# Exploring a nanobody against a Pythium pleckstrin homology domain protein

A helical glutamate stands out at this site, meeting both an aromatic ring and a hydroxyl group of the starting nanobody. It belongs to the target, a bacterial pleckstrin homology domain-containing protein from Pythium. Every structure and binding outcome here is computed rather than measured.

Target sequence: MKIGVVSDLTGGADICAPVTDLASLQALAFLAPSEGALLALSSAKEEYTFTNEALVTVTGASAMSTKRTVQRYEYQTHHLHALRFETCGVTDRDCELKFAMGRQEFSIDIAKAEQTTAQFYYRVLSELSRAQEEHLRQWDFAKLALDASVRATTVQDTSGGGKLLVEQTNALQEWYHTTFSTTNPRCYKSVLETALQRASST

Starting binder: DVQLVESGGGLVQPGGSLRLSCAASESIVSANMMAWYRQGPGEQRELVAVIFVLGSTSYADSVKGRFTISRDNAKNMVYLLMSNLRPEDTAVYYCNRYFDNPWGQGTQVTVSS

This is the structural model for those sequences.
């Protein structure tokens, strides 16, 4: 008998627990060469892996299904927000970790016995969310500063003609590229590792 | 719960070296972090060194440049190489994963001049 079949029949196939052996994750087969898993939750049916670059999910229709859907939500383009932890009540079998990545909403049911570990995961994800928020704010402020600078320089005569315009355009393109790269990182390894260390100290 | 067994402690002169070992009862070296801690007489347990699953390391300021944490996945071991030891490094040393795991017995390190 496969454990997943029993879980599906009793409604427990989508109740997650922390993954302690990250080498066992299905998501690893789908990661970029420079990418690695930092924390994960899994059930018989669902796997949620937070890498240094993305949330990667692996889901099946049932615990016995051989067909898996893999989805990727990169931190660069999907802000983790609306983070919420719902503790277990006396009659509940599980607690819940809820959040969104961009427009996609998630609700992860976590075994009651793992509530302390789930709170630890909440603290780590909160730090990730805060870091993304700060980067979004920095990008917004940078764009506002550029807009003000452009307005300050556009009043004058274009002596030098098309040559000056091309030089200004090239400088602006370089600024956009550099500033976007700085304020929209792909990798959050340092943020996540620092968060893991901080959360484990309390 | 994973059982952790620390070893390699002992009495050493200042400036000496020791290598501490941490054996785990399960395959845990691939956990998101493993760490060494120490507790001196009458003191609280303090974090000494961390190794993360992706290979990064972090050290307490008091041991930077003198201590090196490492792991051996094939042997399921975590190590702490301590160099240039000082009397203030005297403590019981423990390894553990990030949280919510019972502590081992620890291994005593005594640096005496």
């Amino acid at each position: 008998m496969k454990i997943g079949v029993v879980s599906d029949l009793t409604g427990g196939a989508d109740i997650c627990a922390p993954v302690t052996d990250l080498a066992s994750l299905q998501a690893l087969a789908f990661l970029a060469p420079s990418e690695g898993a930092l924390l994960a939750l899994s059930s018989a049916k669902e796997e949620y892996t937070f890498t240094n670059e993305a949330l990667v999910t692996v889901t099946g229709a049932s615990a016995m299904s051989t067909k898996r859907t893999v989805q990727r939500y990169e931190y660069q383009t999907h802000h983790l927000h609306a983070l919420r932890f719902e503790t277990c009540g006396v009659t509940d079998r599980d607690c819940e970790l809820k959040f969104a990545m961009g427009r996609q909403e998630f609700s992860i049911d976590i075994a009651k016995a793992e509530q302390t570990t789930a709170q630890f995961y909440y603290r780590v994800l909160s730090e990730l969310s805060r870091a993304q928020e700060e980067h979004l704010r920095q990008w917004d402020f940078a764009k506002l500063a550029l807009d003000a600078s452009v307005r300050a320089t556009t009043v004058q005569d274009t002596s030098g003609g098309g040559k000056l315009l091309v030089e200004q355009t090239n400088a602006l393109q370089e600024w956009y590229h550099t500033t976007f790269s700085t304020t929209n990182p792909r990798c959050y390894k340092s943020v996540l590792e620092t968060a893991l260390q901080r959360a484990s100290s309390t | 719960d994973v059982q952790l067994v620390e070893s390699g402690g002992g009495l050493v002169q200042p400036g000496g070296s020791l290598r501490l070992s941490c054996a785990a009862s399960e395959s845990i070296v691939s956990a998101n972090m493993m760490a060494w801690y120490r507790q001196g007489p009458g003191e609280q347990r303090e974090l000494v060194a961390v190794i993360f699953v992706l290979g990064s390391t972090s050290y307490a300021d008091s041991v930077k440049g003198r201590f090196t944490i490492s792991r051996d996945n094939a042997k399921n071991m975590v190590y702490l190489l301590m160099s240039n030891l000082r009397p203030e490094d005297t403590a019981v040393y423990y390894c553990n994963r990030y949280f919510d795991n019972p502590w081992g017995q620890g291994t005593q390190v005594t640096v005496s001049s």

Numbering runs sequentially along each chain, without an antibody scheme. Initially, the binder's CDR1 loop meets target Asp21 and Leu196, CDR2 reaches Gly36, Leu38, Lys189 and that glutamate, Glu193, and CDR3 lies against Phe120.

## Phe52His and Ser56His

Say we engineer Phe52His and Ser56His into CDR2. Gain, loss, or no real change in predicted binding?

Result: A large loss. Originally, binder Phe52 rests against target Glu193, while binder Ser56 hydrogen-bonds to target Lys189 and Glu193. With the histidines, no reliable binding arrangement emerges, and either replacement could be responsible.

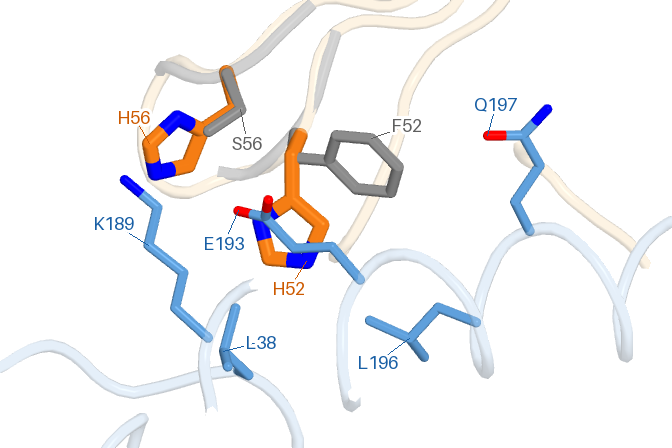
Phe52His and Ser56His are overlaid on the earlier pose, with old side chains gray, new ones orange and target residues, including Lys189 and Glu193, blue. Only one of the repeated predictions is pictured each time, with dashes for its possible hydrogen bonds; some don't hold up in repeat predictions, and the text doesn't count them.

## Leu54Val

Imagine a design differing from the running best only by Leu54Val. How does its predicted affinity compare?

Result: Much lower. Leu54 in CDR2 nestles against target Gly36, Leu38 and Lys189, whereas the valine design cannot be placed with confidence. Valine is also hydrophobic, but may be too short to reach that surface.

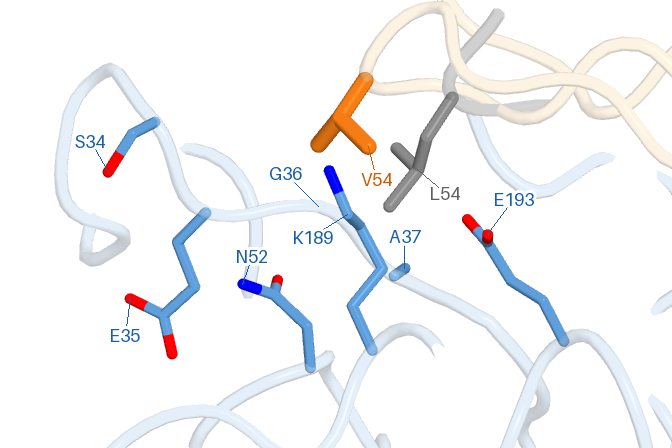
Leu54Val is shown with target Gly36, Asn52 and Lys189.

## Leu54Arg

Is the design expected to bind worse than the running best after Leu54Arg?

Result: Yes, far worse. Leucine's packing gives way to an uncertain complex. Arginine has ample length, but its positive charge may be unwelcome beside target Lys189.

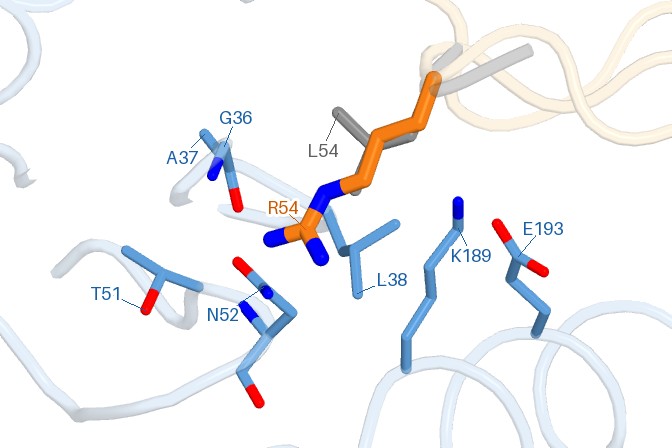
Leu54Arg is overlaid on the earlier pose near target Gly36, Leu38 and Lys189.

## Asn32Leu

Is it true that Asn32Leu leaves predicted binding unaffected?

Result: No, it drops sharply. Asn32 in CDR1 leans on target Leu196, and the new design has no dependable placement. A hydrophobic partner might seem to suit leucine, so the old contact does not explain this loss.

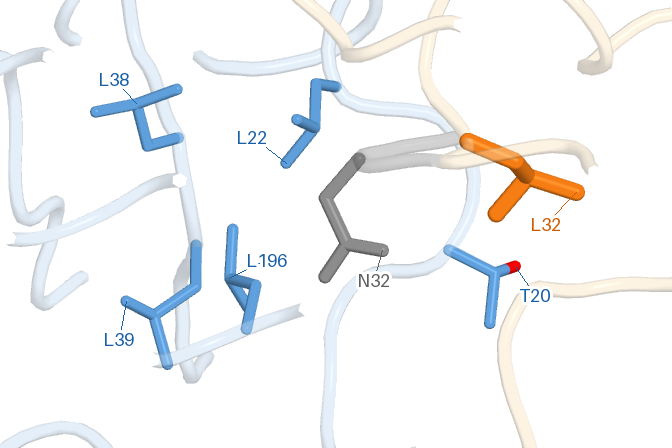
Asn32Leu is overlaid on the earlier pose near target Leu22, Leu38 and Leu196.

## Ala31Thr

Say we introduce Ala31Thr into CDR1. Gain, loss, or no real change in modelled binding?

Result: A large loss. Binder Ala31 only grazes target Thr20, yet threonine leaves the binding arrangement unresolved. Its branched side chain may crowd the interface or disturb the loop.

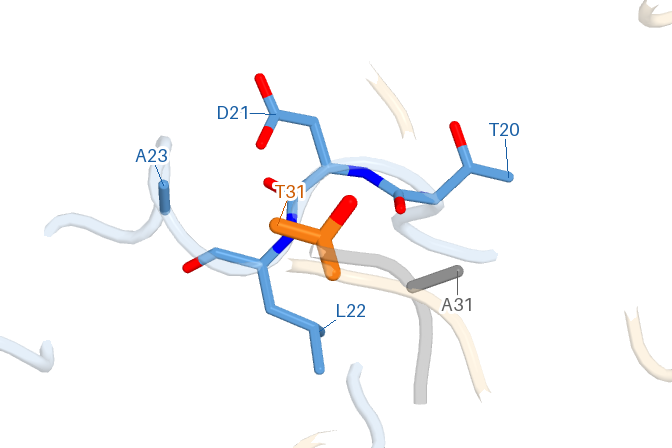
Ala31Thr is overlaid on the earlier pose beside target Thr20 through Ala23.

## Phe99Ile

Imagine the running best with only Phe99Ile changed. How does its computed affinity compare?

Result: Roughly unchanged. Phe99 in CDR3 lies against target Thr116, Thr117 and Phe120, while isoleucine merely brushes Phe120. The ring's packing therefore seems dispensable in this pose. The starting design remains the running best.

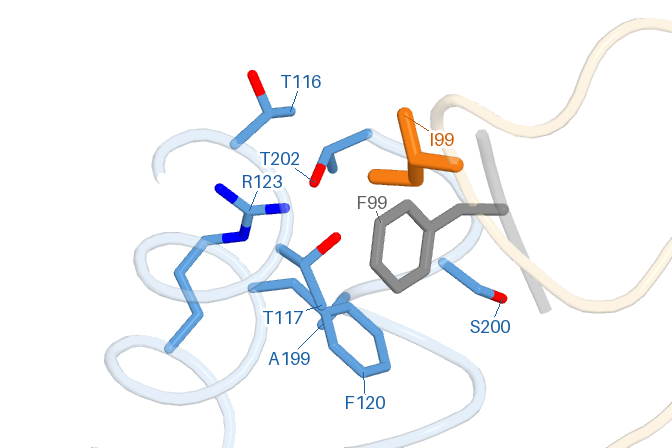
Phe99Ile is shown with target Thr116, Thr117 and Phe120.

## Asp100Ser

Is the design a worse binder than the running best after Asp100Ser?

Result: No, it is predicted to bind better. Asp100 in CDR3 lightly touches target Thr116 and Thr117, and serine skims only Thr116. Elsewhere, binder Phe52 gains packing against target Leu196. Shedding a charge at the interface edge may let the binder settle more favorably. This design becomes the running best.

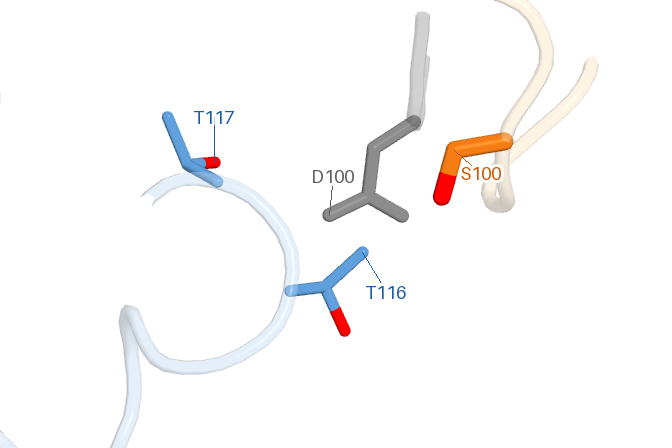
Asp100Ser is shown with target Thr116 and Thr117.

## Ser30Val and Ser56Ile

Is it true that Ser30Val and Ser56Ile together leave modelled binding unaffected?

Result: No, it falls steeply. In the running best, Ser30 in CDR1 sits against target Asp21, and Ser56 in CDR2 hydrogen-bonds to target Glu193. The new design yields no trustworthy complex. Hydrophobic branches probably suit these acidic partners poorly, though the replacements' effects cannot be separated.

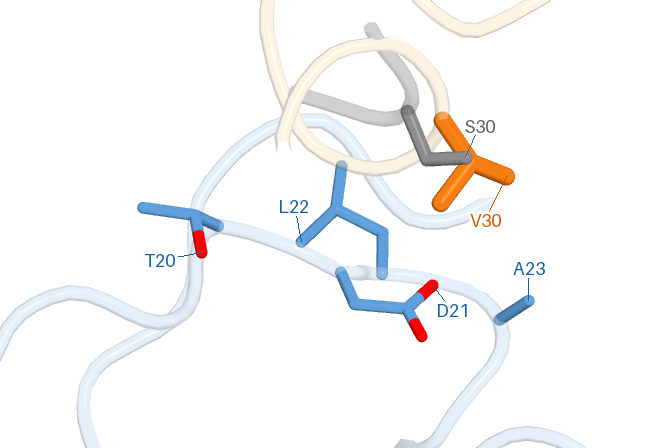
Ser30Val is overlaid on the earlier pose near target Asp21 and Ala23.

## Phe52Glu

Say we put Phe52Glu into the binder. Gain, loss, or no real change in predicted binding?

Result: A large loss. The binder's ring covers target Glu193 and Leu196, and with glutamate the docking becomes uncertain. Likely causes are lost nonpolar surface and repulsion from target Glu193.

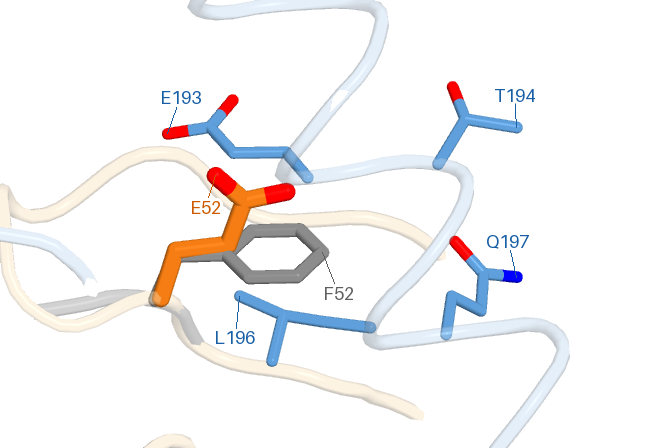
Phe52Glu is overlaid on the earlier pose near target Glu193 and Leu196.

## Asn32Ser

Imagine a design that departs from the running best only by Asn32Ser. How does its expected affinity compare?

Result: Much lower. Binder Asn32 contacts target Leu196, while the serine design finds no convincing fit. Since both leucine and serine fare badly, this position may need asparagine's particular combination of shape and hydrogen bonding.

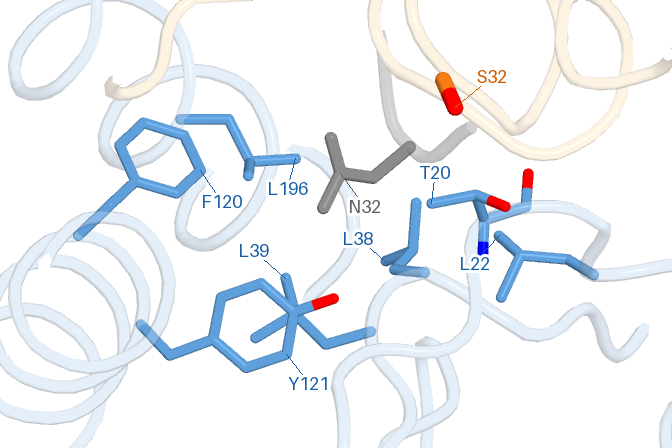
Asn32Ser is overlaid on the earlier pose near target Thr20, Leu22 and Leu196.

## Phe52Tyr

Is the design predicted to bind worse than the running best after Phe52Tyr?

Result: Yes, far worse. Tyrosine retains the ring that lies against target Glu193 and Leu196, yet its design cannot be positioned reliably. The added hydroxyl may lack room, or be buried without a suitable partner.

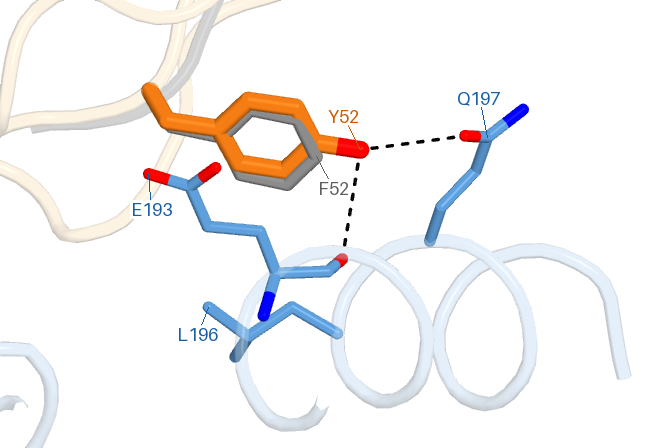
Phe52Tyr is shown with target Glu193, Leu196 and Gln197.

## Ile28Pro

Is it true that Ile28Pro leaves computed binding unaffected?

Result: No, it rises. Ile28 in CDR1 has no consistent target contact, and proline just reaches target Ala23, but the pose shifts. Binder Ser27 and Asn32 gain hydrogen bonds to target Asp21, and binder Ala31 settles against target Ala23. In exchange, binder Ser30, Asn32 and Met33 lose their packing with target Asp21, Leu196 and Ser200, respectively.

Proline restricts the backbone, so it may hold the loop in a shape that presents hydrogen-bond donors to the target's aspartate. The running best now carries Ile28Pro and Asp100Ser.

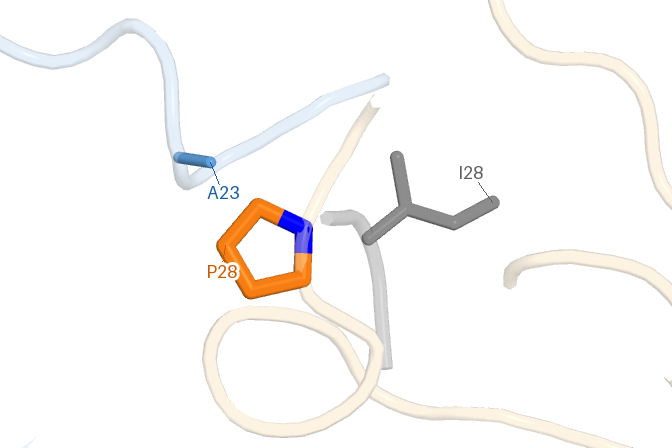
Ile28Pro is shown beside target Ala23, with the old binder overlaid on the new pose.

## Tyr98Phe and Ser100Tyr

Say we engineer Tyr98Phe and Ser100Tyr into CDR3. Gain, loss, or no real change in predicted binding?

Result: A gain. Binder Phe98 keeps tyrosine's packing against target Leu196 and Ser200, but gives up hydrogen bonds to Ser200 and the Leu196 backbone. Binder Tyr100, like the serine before it, only grazes target Thr20. Between them, binder Phe99 gains packing against target Thr117 and Tyr121, which may outweigh the lost bonds. Neither replacement can be credited alone, and both enter the running best.

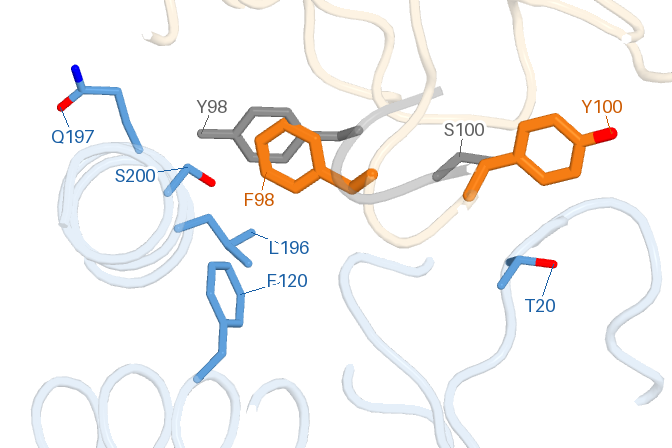
Tyr98Phe and Ser100Tyr are shown with target Thr20, Phe120, Leu196 and Ser200.

## Ser27Tyr and Phe52Gln

Imagine the running best with Ser27Tyr and Phe52Gln added. How does its modelled affinity compare?

Result: Much lower. Beforehand, binder Ser27 hydrogen-bonds to target Asp21 and binder Phe52 rests on target Glu193 and Leu196. Afterwards, no dependable arrangement appears. Tyrosine may be too bulky, glutamine too polar, or both.

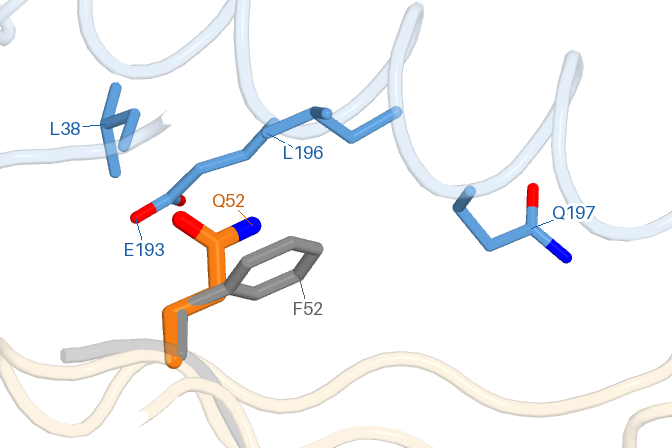
Phe52Gln is overlaid on the earlier pose near target Glu193 and Leu196.

## Leu54Met

Is the design a worse binder than the running best after Leu54Met?

Result: No, it is predicted to bind about the same. Binder Leu54 now contacts target Gly36, Asn52 and Lys189. Methionine keeps these partners and adds target Leu38. Unlike valine or arginine, it seems to offer enough reach without a charge. The running best keeps leucine.

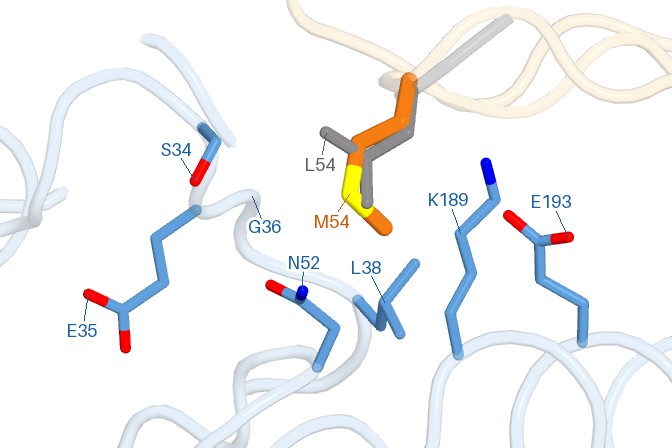
Leu54Met is shown with target Gly36, Leu38, Asn52 and Lys189.

## Ile28Pro, Tyr98Phe and Asp100Tyr together

The overall best design carries Ile28Pro, Tyr98Phe and Asp100Tyr, the last reached by way of serine. Its interface is confidently modelled, and it is predicted to bind far better than the starting design.

Final binder: DVQLVESGGGLVQPGGSLRLSCAASESPVSANMMAWYRQGPGEQRELVAVIFVLGSTSYADSVKGRFTISRDNAKNMVYLLMSNLRPEDTAVYYCNRFFYNPWGQGTQVTVSS

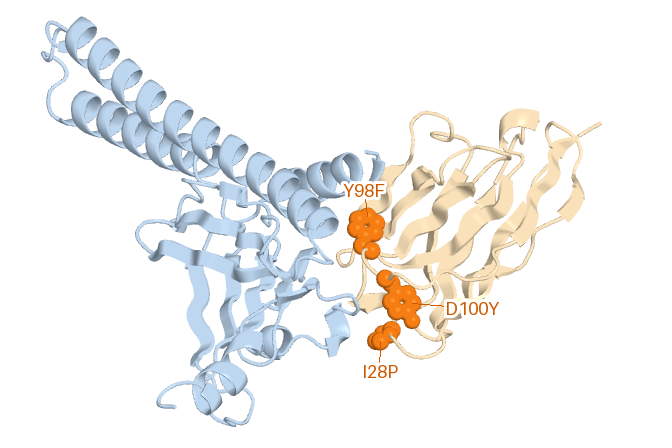
The final complex shows the target in pale blue and the binder in pale orange, with side chains that differ from the start as orange spheres.

## What does this target want from a binder?

In CDR1, the predictions favor Pro28 and a small Ala31 against target Ala23, with compact hydrogen-bond donors, Ser27 and Asn32, facing target Asp21. Binder Asn32 also bonds to the backbone of target Leu22.

In CDR2, they favor Phe52's plain aromatic ring against target Glu193 and Leu196, and leucine or methionine at position 54 beside target Gly36 and Lys189. Binder Ser56 offers a hydroxyl to target Glu193, though it is never tested alone.

In CDR3, the favored design sets Phe98 against target Leu196 and Ser200, and Phe99 against target Thr117, Phe120 and Tyr121, although isoleucine serves about as well at 99 in the earlier pose. Binder Arg97, never varied, bonds to the backbone of target Thr20.

The predictions argue against giving the binder a charge or hydroxyl at 52, a shorter or positive side chain at 54 and, at least in the earlier pose, threonine at 31 or leucine or serine at 32. They favor preserving the CDR2 contacts while adjusting CDR1 and CDR3, including positions that scarcely meet the target.